# Fitting an antibody Fv to trigger factor

A site built from strands and loops poses a mixed chemical problem. On this bacterial trigger factor target, exposed glutamates lie beside leucines, alanines and glycines, so a binder must cover nonpolar surface without stranding charges or backbone polar groups.

Target: MNAQHPVPPARKLADFEGHWSLTRDIVHENGPPAFFEGEAHWTPQGDNLAYLEAGLLTVKGLAPIQGERRYLWGPDLTVYFEDGRVFHHVPARGGPVSHWCDPDQYDGRYDFTHWPSFEVEWQVSGPRKAYRMTSTYRRV

Starting Fv: VH: QVQLQQSGAELVRPGASVTLSCKASGYTFTAYLMHWVKQTPVHGLEWIGTIAPKNGEAAYNQKFKGKAILTAGKSSSTAYMELRSLTSEDSAVYYCTGWFIFGDYWGQGTLVTVSA VL: DVVMTQTPLSLPVSLGDQASISCRSSQSLVLFDGENILHWYLQKPGQSPNLLIYKATNRDSGVPDRFSGSGSGTDFTLKISRVEAEDLGVYFCSQVLYLPLTFGGGTKLEIK

Modelled complex:
């Protein structure tokens, strides 16, 4: 008998377009947990969607830290940095991704099983850092 | 293009109060924190406090609690700082500044002179 | 409070010289992601501070490549490989990781 877990529908670029709330829990091996709260937007740019997230990182004992990230998402769900280098390819049904950014390894996973809400997890491992981020997107 | 345009120089008497303004343009005012910084020859640059324009919450350097009051007008994209019970030690140049993790923007500064 | 100590306080140079400015913090400025939350500014005469280097090593847009930042944790250095006349002014480091936000006392770069 195959597993009873349903196979998620394949996502397409247009599914992401619009305005999303974003929360992110960050767990560091040797430090206090961190929390990011903000918004994410996928907006049309030619055949692509321009991704922008902006918000505030809070960590106990630290100043609030403004955060912003920008990427470009292509029709095949390839995610690019602003300079055109490939970051990763989003699996259309969710699942694992990876990216090598010398000297750090980024291992991620997309989970679309609760669409239109979805999660993205990243495990970052390197000589000077080790942490896990779990980002939750919800339509606004 | 991001700009922070501060109000003009102030000449005020001891014991009075003054309100400085900082009008932001070229970005989404409510999406970013606004900081206020004091500069004097004796103490250099000192952080006064920070306001989140989205909800009006502010955090203050303990040195400036009771001296400075930070507010923001969302519809006018303007941050304000009231300085209370002025003394000669409050004579300084005051900056508003927006700090991003990859860069920042500073207003041109407002000179406050407290003189009898 | 995180104390930011800059040395030297005054740095007389000739045009074309290399200049080196040190900034030391009383606590580590490393965030959990490995980034150093330390910035360098130049305040030219009559102007507001302008960002040069953010997160210890990254040049702001339009900053010439003769400026470089290095260091990690508590010890940071700003270098100017060939000083030009427009580089004159006061250089500040700042940390924005801990409240209260704090600045170094400044280094005045001036021509001999």
């Amino acid at each position: 008998m195959n597993a009873q877990h349903p196979v998620p529908p394949a996502r397409k670029l247009a599914d992401f377009e619009g305005h999303w709330s974003l929360t992110r829990d960050i767990v560091h091996e040797n430090g206090p947990p961190a929390f990011f709260e903000g918004e994410a937007h996928w907006t049309p740019q030619g055949d692509n969607l321009a991704y922008l997230e902006a918000g505030l990182l809070t960590v106990k004992g630290l100043a609030p830290i403004q955060g912003e990230r920008r990427y470009l998402w292509g029709p095949d769900l390839t995610v690019y940095f602003e300079d055109g280098r490939v970051f990763h390819h989003v699996p259309a049904r969710g699942g694992p991704v990876s990216h090598w950014c010398d000297p750090d390894q980024y291992d991620g996973r997309y989970d679309f099983t609760h669409w239109p809400s979805f999660e993205v997890e990243w495990q970052v491992s390197g000589p000077r850092k080790a942490y896990r981020m779990t980002s939750t997107y919800r339509r606004v | 293009q991001v700009q922070l345009q501060q109000s003009g120089a102030e000449l005020v008497r001891p014991g009075a109060s003054v309100t400085l303004s900082c009008k932001a343009s070229g970005y989404t005012f409510t999406a970013y924190l606004m900081h206020w910084v004091k500069q004097t020859p004796v103490h250099g640059l000192e952080w006064i406090g920070t306001i989140a324009p989205k909800n009006g919450e502010a955090a203050y350097n303990q040195k400036f609690k009771g001296k400075a009051i930070l507010t923001a007008g969302k519809s006018s994209s303007t941050a304000y700082m009231e300085l209370r019970s002025l003394t000669s030690e409050d004579s300084a140049v005051y900056y508003c500044t927006g700090w991003f993790i990859f860069g920042d923007y500073w207003g041109q500064g407002t000179l406050v002179t407290v003189s009898a | 409070d995180v104390v930011m100590t800059q040395t030297p306080l005054s740095l007389p140079v000739s045009l074309g010289d290399q200049a080196s400015i040190s900034c030391r913090s009383s606590q580590s400025l490393v965030l959990f992601d490995g980034e150093n939350i330390l910035h360098w500014y130049l305040q030219k005469p009559g102007q507001s501070p302008n960002l040069l280097i953010y997160k210890a090593t990254n040049r702001d847009s339009g900053v010439p490549d003769r400026f470089s930042g290095s260091g990690s944790g508590t010890d940071f250095t700003l270098k100017i490989s060939r000083v030009e006349a427009e580089d004159l002014g006061v250089y500040f480091c700042s940390q924005v990781l801990y409240l209260p936000l704090t600045f170094g006392g400044g280094t005045k770069l001036e021509i001999k």

All structures and binding outcomes here were computed, not measured. Numbering runs sequentially along each chain. Binder residues are marked VH or VL, and unmarked residues belong to the target.

Initially, VH gripped the strands around Gln66 and Glu68, while VL covered the Leu62–Ile65 stretch and reached His28 and Tyr131. Each variant was compared with the template, the best design so far.

## VL L31F + D33E + G34L

VL Leu31 rested against Ile65, VL Asp33 touched Tyr131 and made a backbone hydrogen bond with Lys129, and VL Gly34 had no steady contact. The predicted verdict was a severely impaired binder. No reliable pose emerged. Three larger side chains may have crowded the loop, but none could be blamed individually.

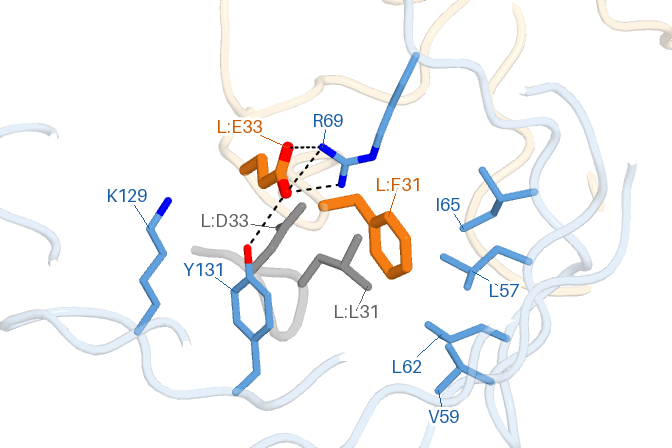
VL L31F + D33E near Ile65, Lys129 and Tyr131, with old side chains gray, new ones orange and target residues blue. Only one of the repeated predictions is pictured each time, with dashes for its possible hydrogen bonds; only those that persist from model to model count as bonds in the text.

## VL L31G

This swap removed only the leucine side chain lying against Ile65. The modelled interaction was badly undermined, and the complex could not be placed with confidence. Glycine offers no nonpolar cover and makes loops more flexible, and either effect could have contributed.

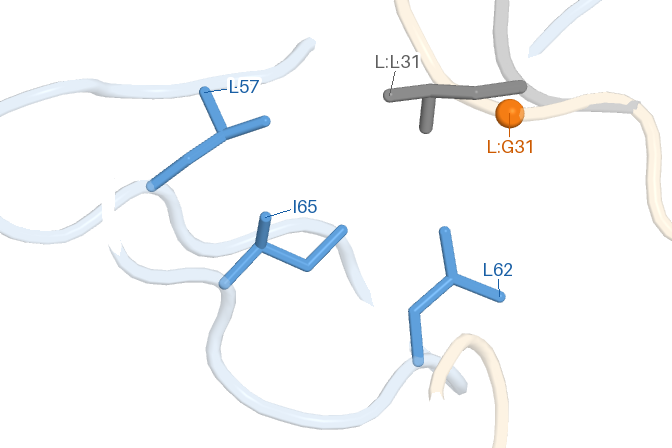
VL L31G near Leu57, Leu62 and Ile65, laid onto the template's pose.

## VL F32I + D33Y + L97R

VL Phe32 touched Ile26, His28, Ala34, Leu57 and Tyr131, and VL Asp33 met Lys129 and Tyr131. VL Leu97 lay against Leu62 and shared a main-chain hydrogen bond with Ala63. The swaps seemed to hurt predicted binding greatly, leaving no trustworthy pose. Losing a broad aromatic face and placing charge beside a leucine were both plausible costs.

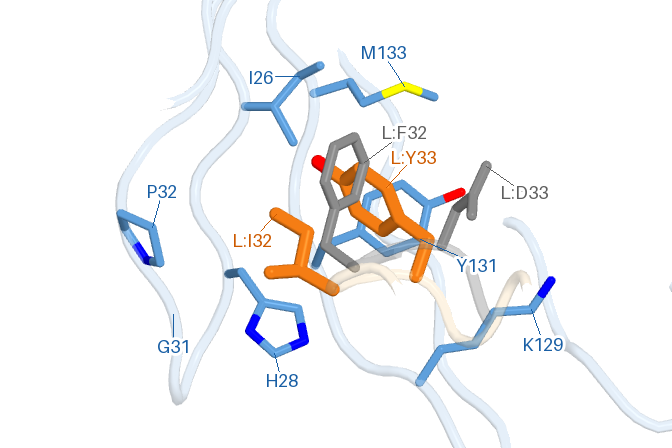
VL F32I + D33Y near Ile26, His28 and Tyr131, laid onto the template's pose.

## VH Y32H + VL L97D + VL L99F

VH Tyr32 leaned on Gln66 and hydrogen-bonded to Glu68, while VL Leu97 and VL Leu99 met Leu62 and Ala63. Much looser binding was predicted, with no dependable pose. Histidine may have fallen short of Glu68, and aspartate is a poor partner for leucine, but the effects were not separated.

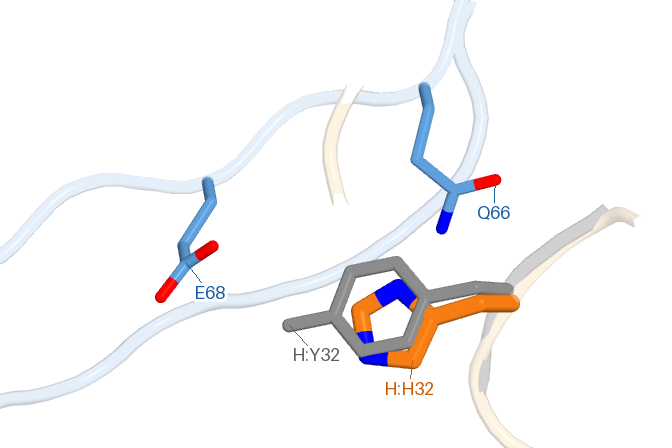
VH Y32H near Gln66 and Glu68, laid onto the template's pose.

## VL D33P + Y98D + L99N

VL Asp33 contacted Lys129 and Tyr131, VL Tyr98 covered Leu62, and VL Leu99 covered Ala63. Predicted binding deteriorated, and the pose was uncertain. Two small polar side chains probably suited this nonpolar loop poorly, while proline removed a backbone hydrogen-bond donor.

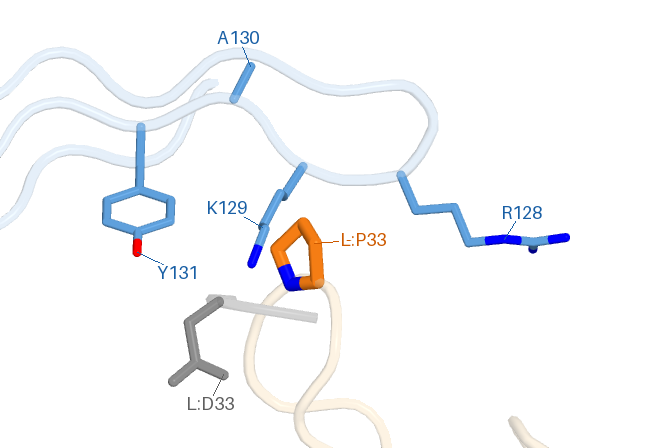
VL D33P near Lys129 and Tyr131, laid onto the template's pose.

## VH I101S

VH Ile101 sat against Gly67. With serine there, computed binding was preserved. The new hydroxyl hydrogen-bonded to Glu68, perhaps compensating for the lost packing. With no gain, the template was unchanged.

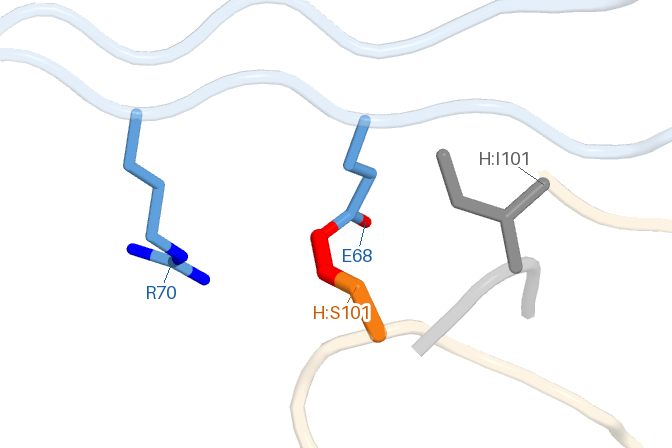
VH I101S near Glu68 and Arg70, with the old binder laid onto the new pose.

## VH W99E

VH Trp99 only grazed Gln66. The predicted verdict was an equivalent binder, and the swap was not kept. VH Glu99 made a backbone hydrogen bond with Gln66, and the large indole ring had apparently contributed little.

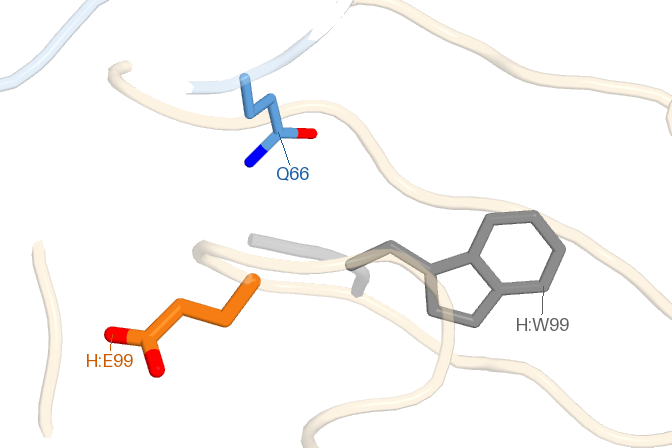
VH W99E near Gln66, with the old binder laid onto the new pose.

## VL D33N

VL Asp33, which met Lys129 and Tyr131, became its uncharged counterpart. The modelled interaction stayed about level, so the template stood. VL Asn33 merely brushed Arg69, Lys129 and Tyr131, suggesting that neither the charge nor those firmer contacts were essential.

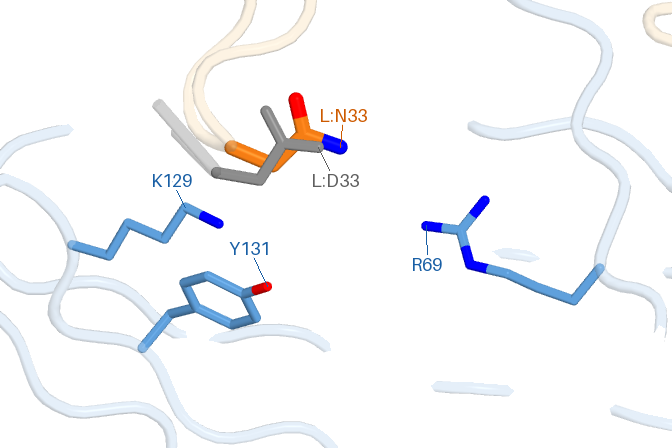
VL D33N near Arg69, Lys129 and Tyr131.

## VL L31N

The leucine against Ile65 gave way to a polar side chain of similar size. This seemed to hurt predicted binding badly, and no convincing pose was found. Together with the glycine variant, it suggested that this position needed nonpolar surface as well as bulk.

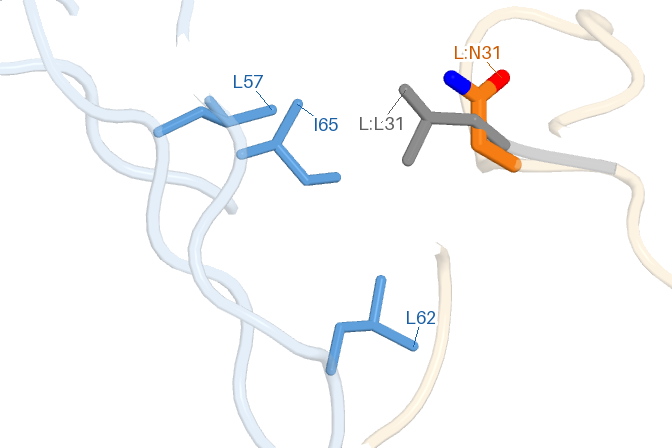
VL L31N near Leu57, Leu62 and Ile65, laid onto the template's pose.

## VH T30K

VH Thr30 had no steady contact with the target. Lysine produced tighter predicted binding, and the variant became the template. VH Lys30 made no steady contact either, although VH Trp99 gained a backbone hydrogen bond with Gln66. The contacts did not clearly explain the gain; attraction to the acidic surface was one possibility.

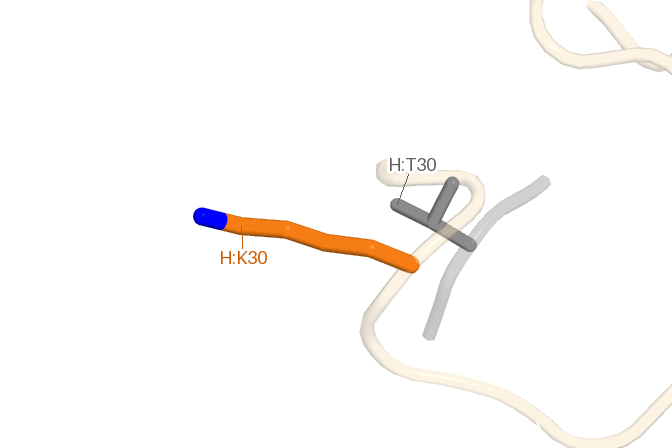
VH T30K, with no target residue close enough to be drawn.

## VH A31L + K54I

In this template, VH Ala31 had no steady contact, and VH Lys54 formed a salt bridge with Glu37. Predicted binding improved, and both swaps were carried forward.

The pose shifted. VH Leu31 packed against Glu39 and Ala54 and made a backbone hydrogen bond with Gln66, VH Ile54 lay over Gly38, and VH Lys30 now formed a salt bridge with Glu39. VL Phe32 traded Ile26 for Val59, while the VL Leu31–Ile65 contact and the VH Trp99 bond lapsed. Better coverage of the strands probably outweighed the losses, though neither swap was tested alone.

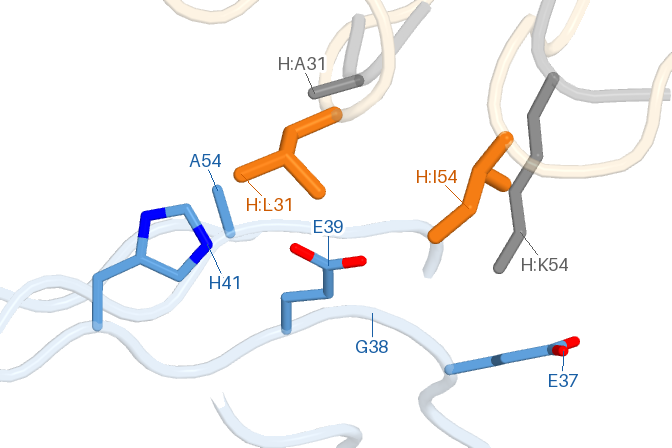
VH A31L + K54I near Glu37, Gly38, Glu39 and Ala54.

## VL L99Y

VL Leu99 now rested on Ala63 and Pro64. With tyrosine, computed binding was improved, giving a new template. The ring kept both partners, and aromatic faces often sit well against proline, which may explain the gain. VL Leu31 also regained Ile65, while VH Leu33 lost a contact with Pro64 and VH Ile54 left Gly38.

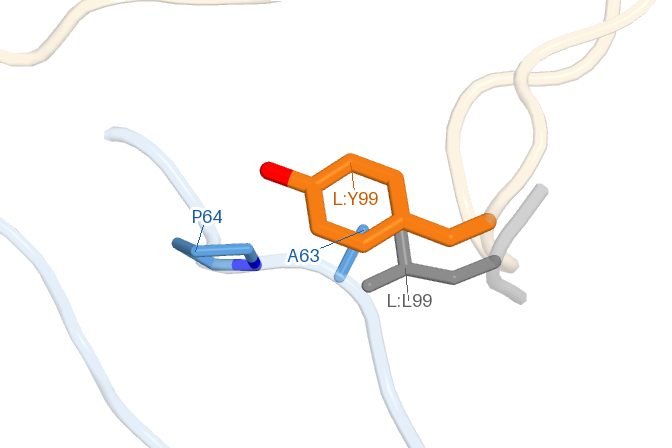
VL L99Y near Ala63 and Pro64.

## VH F102L + VL L31Y + VL Y99L

VH Phe102 scarcely reached Glu68, VL Leu31 touched Ile65, and VL Tyr99 covered Ala63 and Pro64. The predicted verdict was an impaired binder, so the template stayed.

VH Leu102 had no steady contact, VL Leu99 kept both partners, and VL Tyr31 spread over Val59, Leu62 and Ile65. VH Leu33 also picked up Pro64, and VL Phe32 reached Gly31. Extra contacts thus did not guarantee a gain. Undoing the favorable tyrosine at VL 99 probably contributed to the decline.

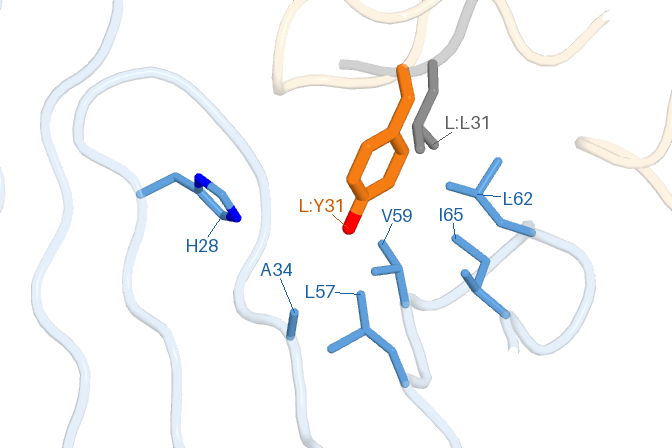
VL L31Y near Val59, Leu62 and Ile65.

## VH I54R

VH Ile54 made only glancing contact with Glu39. Once arginine replaced it, the modelled interaction was sharply undermined. Yet VH Arg54 packed against Glu39 and formed a salt bridge with it, while VH Tyr32 lost its packing on Glu68. Reaching for Glu39, already paired with VH Lys30, may have disturbed the fit, but the contacts hardly explained so large a drop.

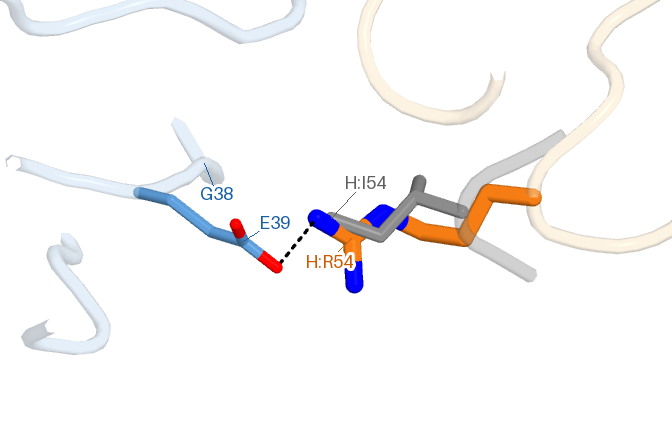
VH I54R near Gly38 and Glu39.

## VH T28I + I54R + I101S

VH Thr28 grazed His41, VH Ile54 grazed Glu39, and VH Ile101 now rested on Glu68. Together the swaps seemed to help predicted binding, and all three entered the template.

VH Ile28 packed against His41 and Leu52, VH Ser101 only skimmed Glu68, and VH Arg54 lay over Gly38 without bridging to Glu39. Arginine alone had been harmful and serine neutral in an earlier template, so the new nonpolar contact was a plausible source of the gain. However, VH T28I was never isolated, and the arginine's effect may have depended on its neighbors.

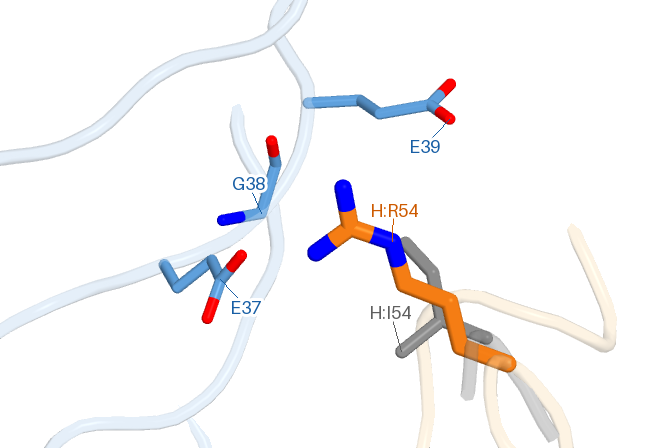
VH I54R near Glu37, Gly38 and Glu39.

## VH L31R + VL L31M

VH Leu31 covered Glu39 and Ala54 and made a backbone hydrogen bond with Gln66, while VL Leu31 touched Ile65. The pair produced far looser predicted binding and was discarded.

VH Arg31 bridged to Glu39, hydrogen-bonded to His41 and still touched Ala54, and VL Met31 reached Leu57 as well as Ile65. VH Leu33, VH Trp99 and VH Phe100 gained contacts with Gln66. However, VH Lys30 lost Glu39, VH Ile28 lost His41, and VH Tyr32 lost Ala54. The arginine may have displaced its neighbors, though a cost from methionine could not be excluded.

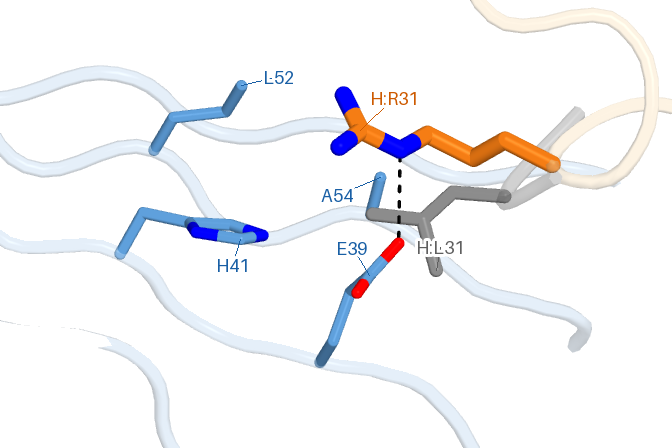
VH L31R near Glu39, His41, Leu52 and Ala54.

## What the target wants

The best design carried VH T28I + T30K + A31L + K54R + I101S and VL L99Y. It had a confidently modelled interface and was predicted to bind far better than the starting Fv.

Final Fv: VH: QVQLQQSGAELVRPGASVTLSCKASGYIFKLYLMHWVKQTPVHGLEWIGTIAPRNGEAAYNQKFKGKAILTAGKSSSTAYMELRSLTSEDSAVYYCTGWFSFGDYWGQGTLVTVSA VL: DVVMTQTPLSLPVSLGDQASISCRSSQSLVLFDGENILHWYLQKPGQSPNLLIYKATNRDSGVPDRFSGSGSGTDFTLKISRVEAEDLGVYFCSQVLYYPLTFGGGTKLEIK

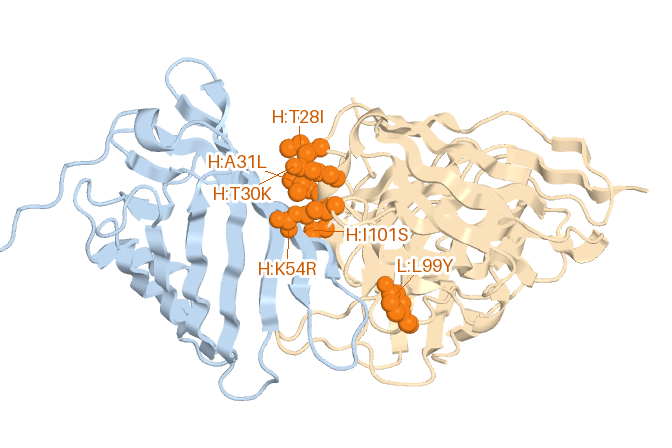
The whole final complex, with the target pale blue, the binder pale orange and side chains that differ from the start as orange spheres.

On the strands, the predictions favored a largely nonpolar first VH loop: VH Ile28 against His41 and Leu52, VH Leu31 over Ala54, and VH Leu33 on Leu56. Polar anchors completed the fit, with VH Lys30 bridging to Glu39, VH Tyr32 bonding to Glu68, and backbone hydrogen bonds tying VH 31 and 33 to Gln66. VH Arg54 lay over Gly38, but was supported only in combination.

Around the target's loops, the predictions favored nonpolar and aromatic cover. VL Leu31 met Ile65, VL Phe32 spanned His28, Pro32 and Val59, VL Leu97 and VL Tyr98 flanked Leu62, and VL Tyr99 covered Ala63 and Pro64. The clearest single-swap evidence was for leucine at VL 31 and tyrosine at VL 99, whereas VH 99, VH 101 and VL 33 each tolerated a change.

The predictions argued against glycine or asparagine at VL 31 and, less directly, against charged or small polar side chains at VL 97–99. They also discouraged aiming another positive charge at Glu39, since both variants in which an arginine bridged to it fared much worse.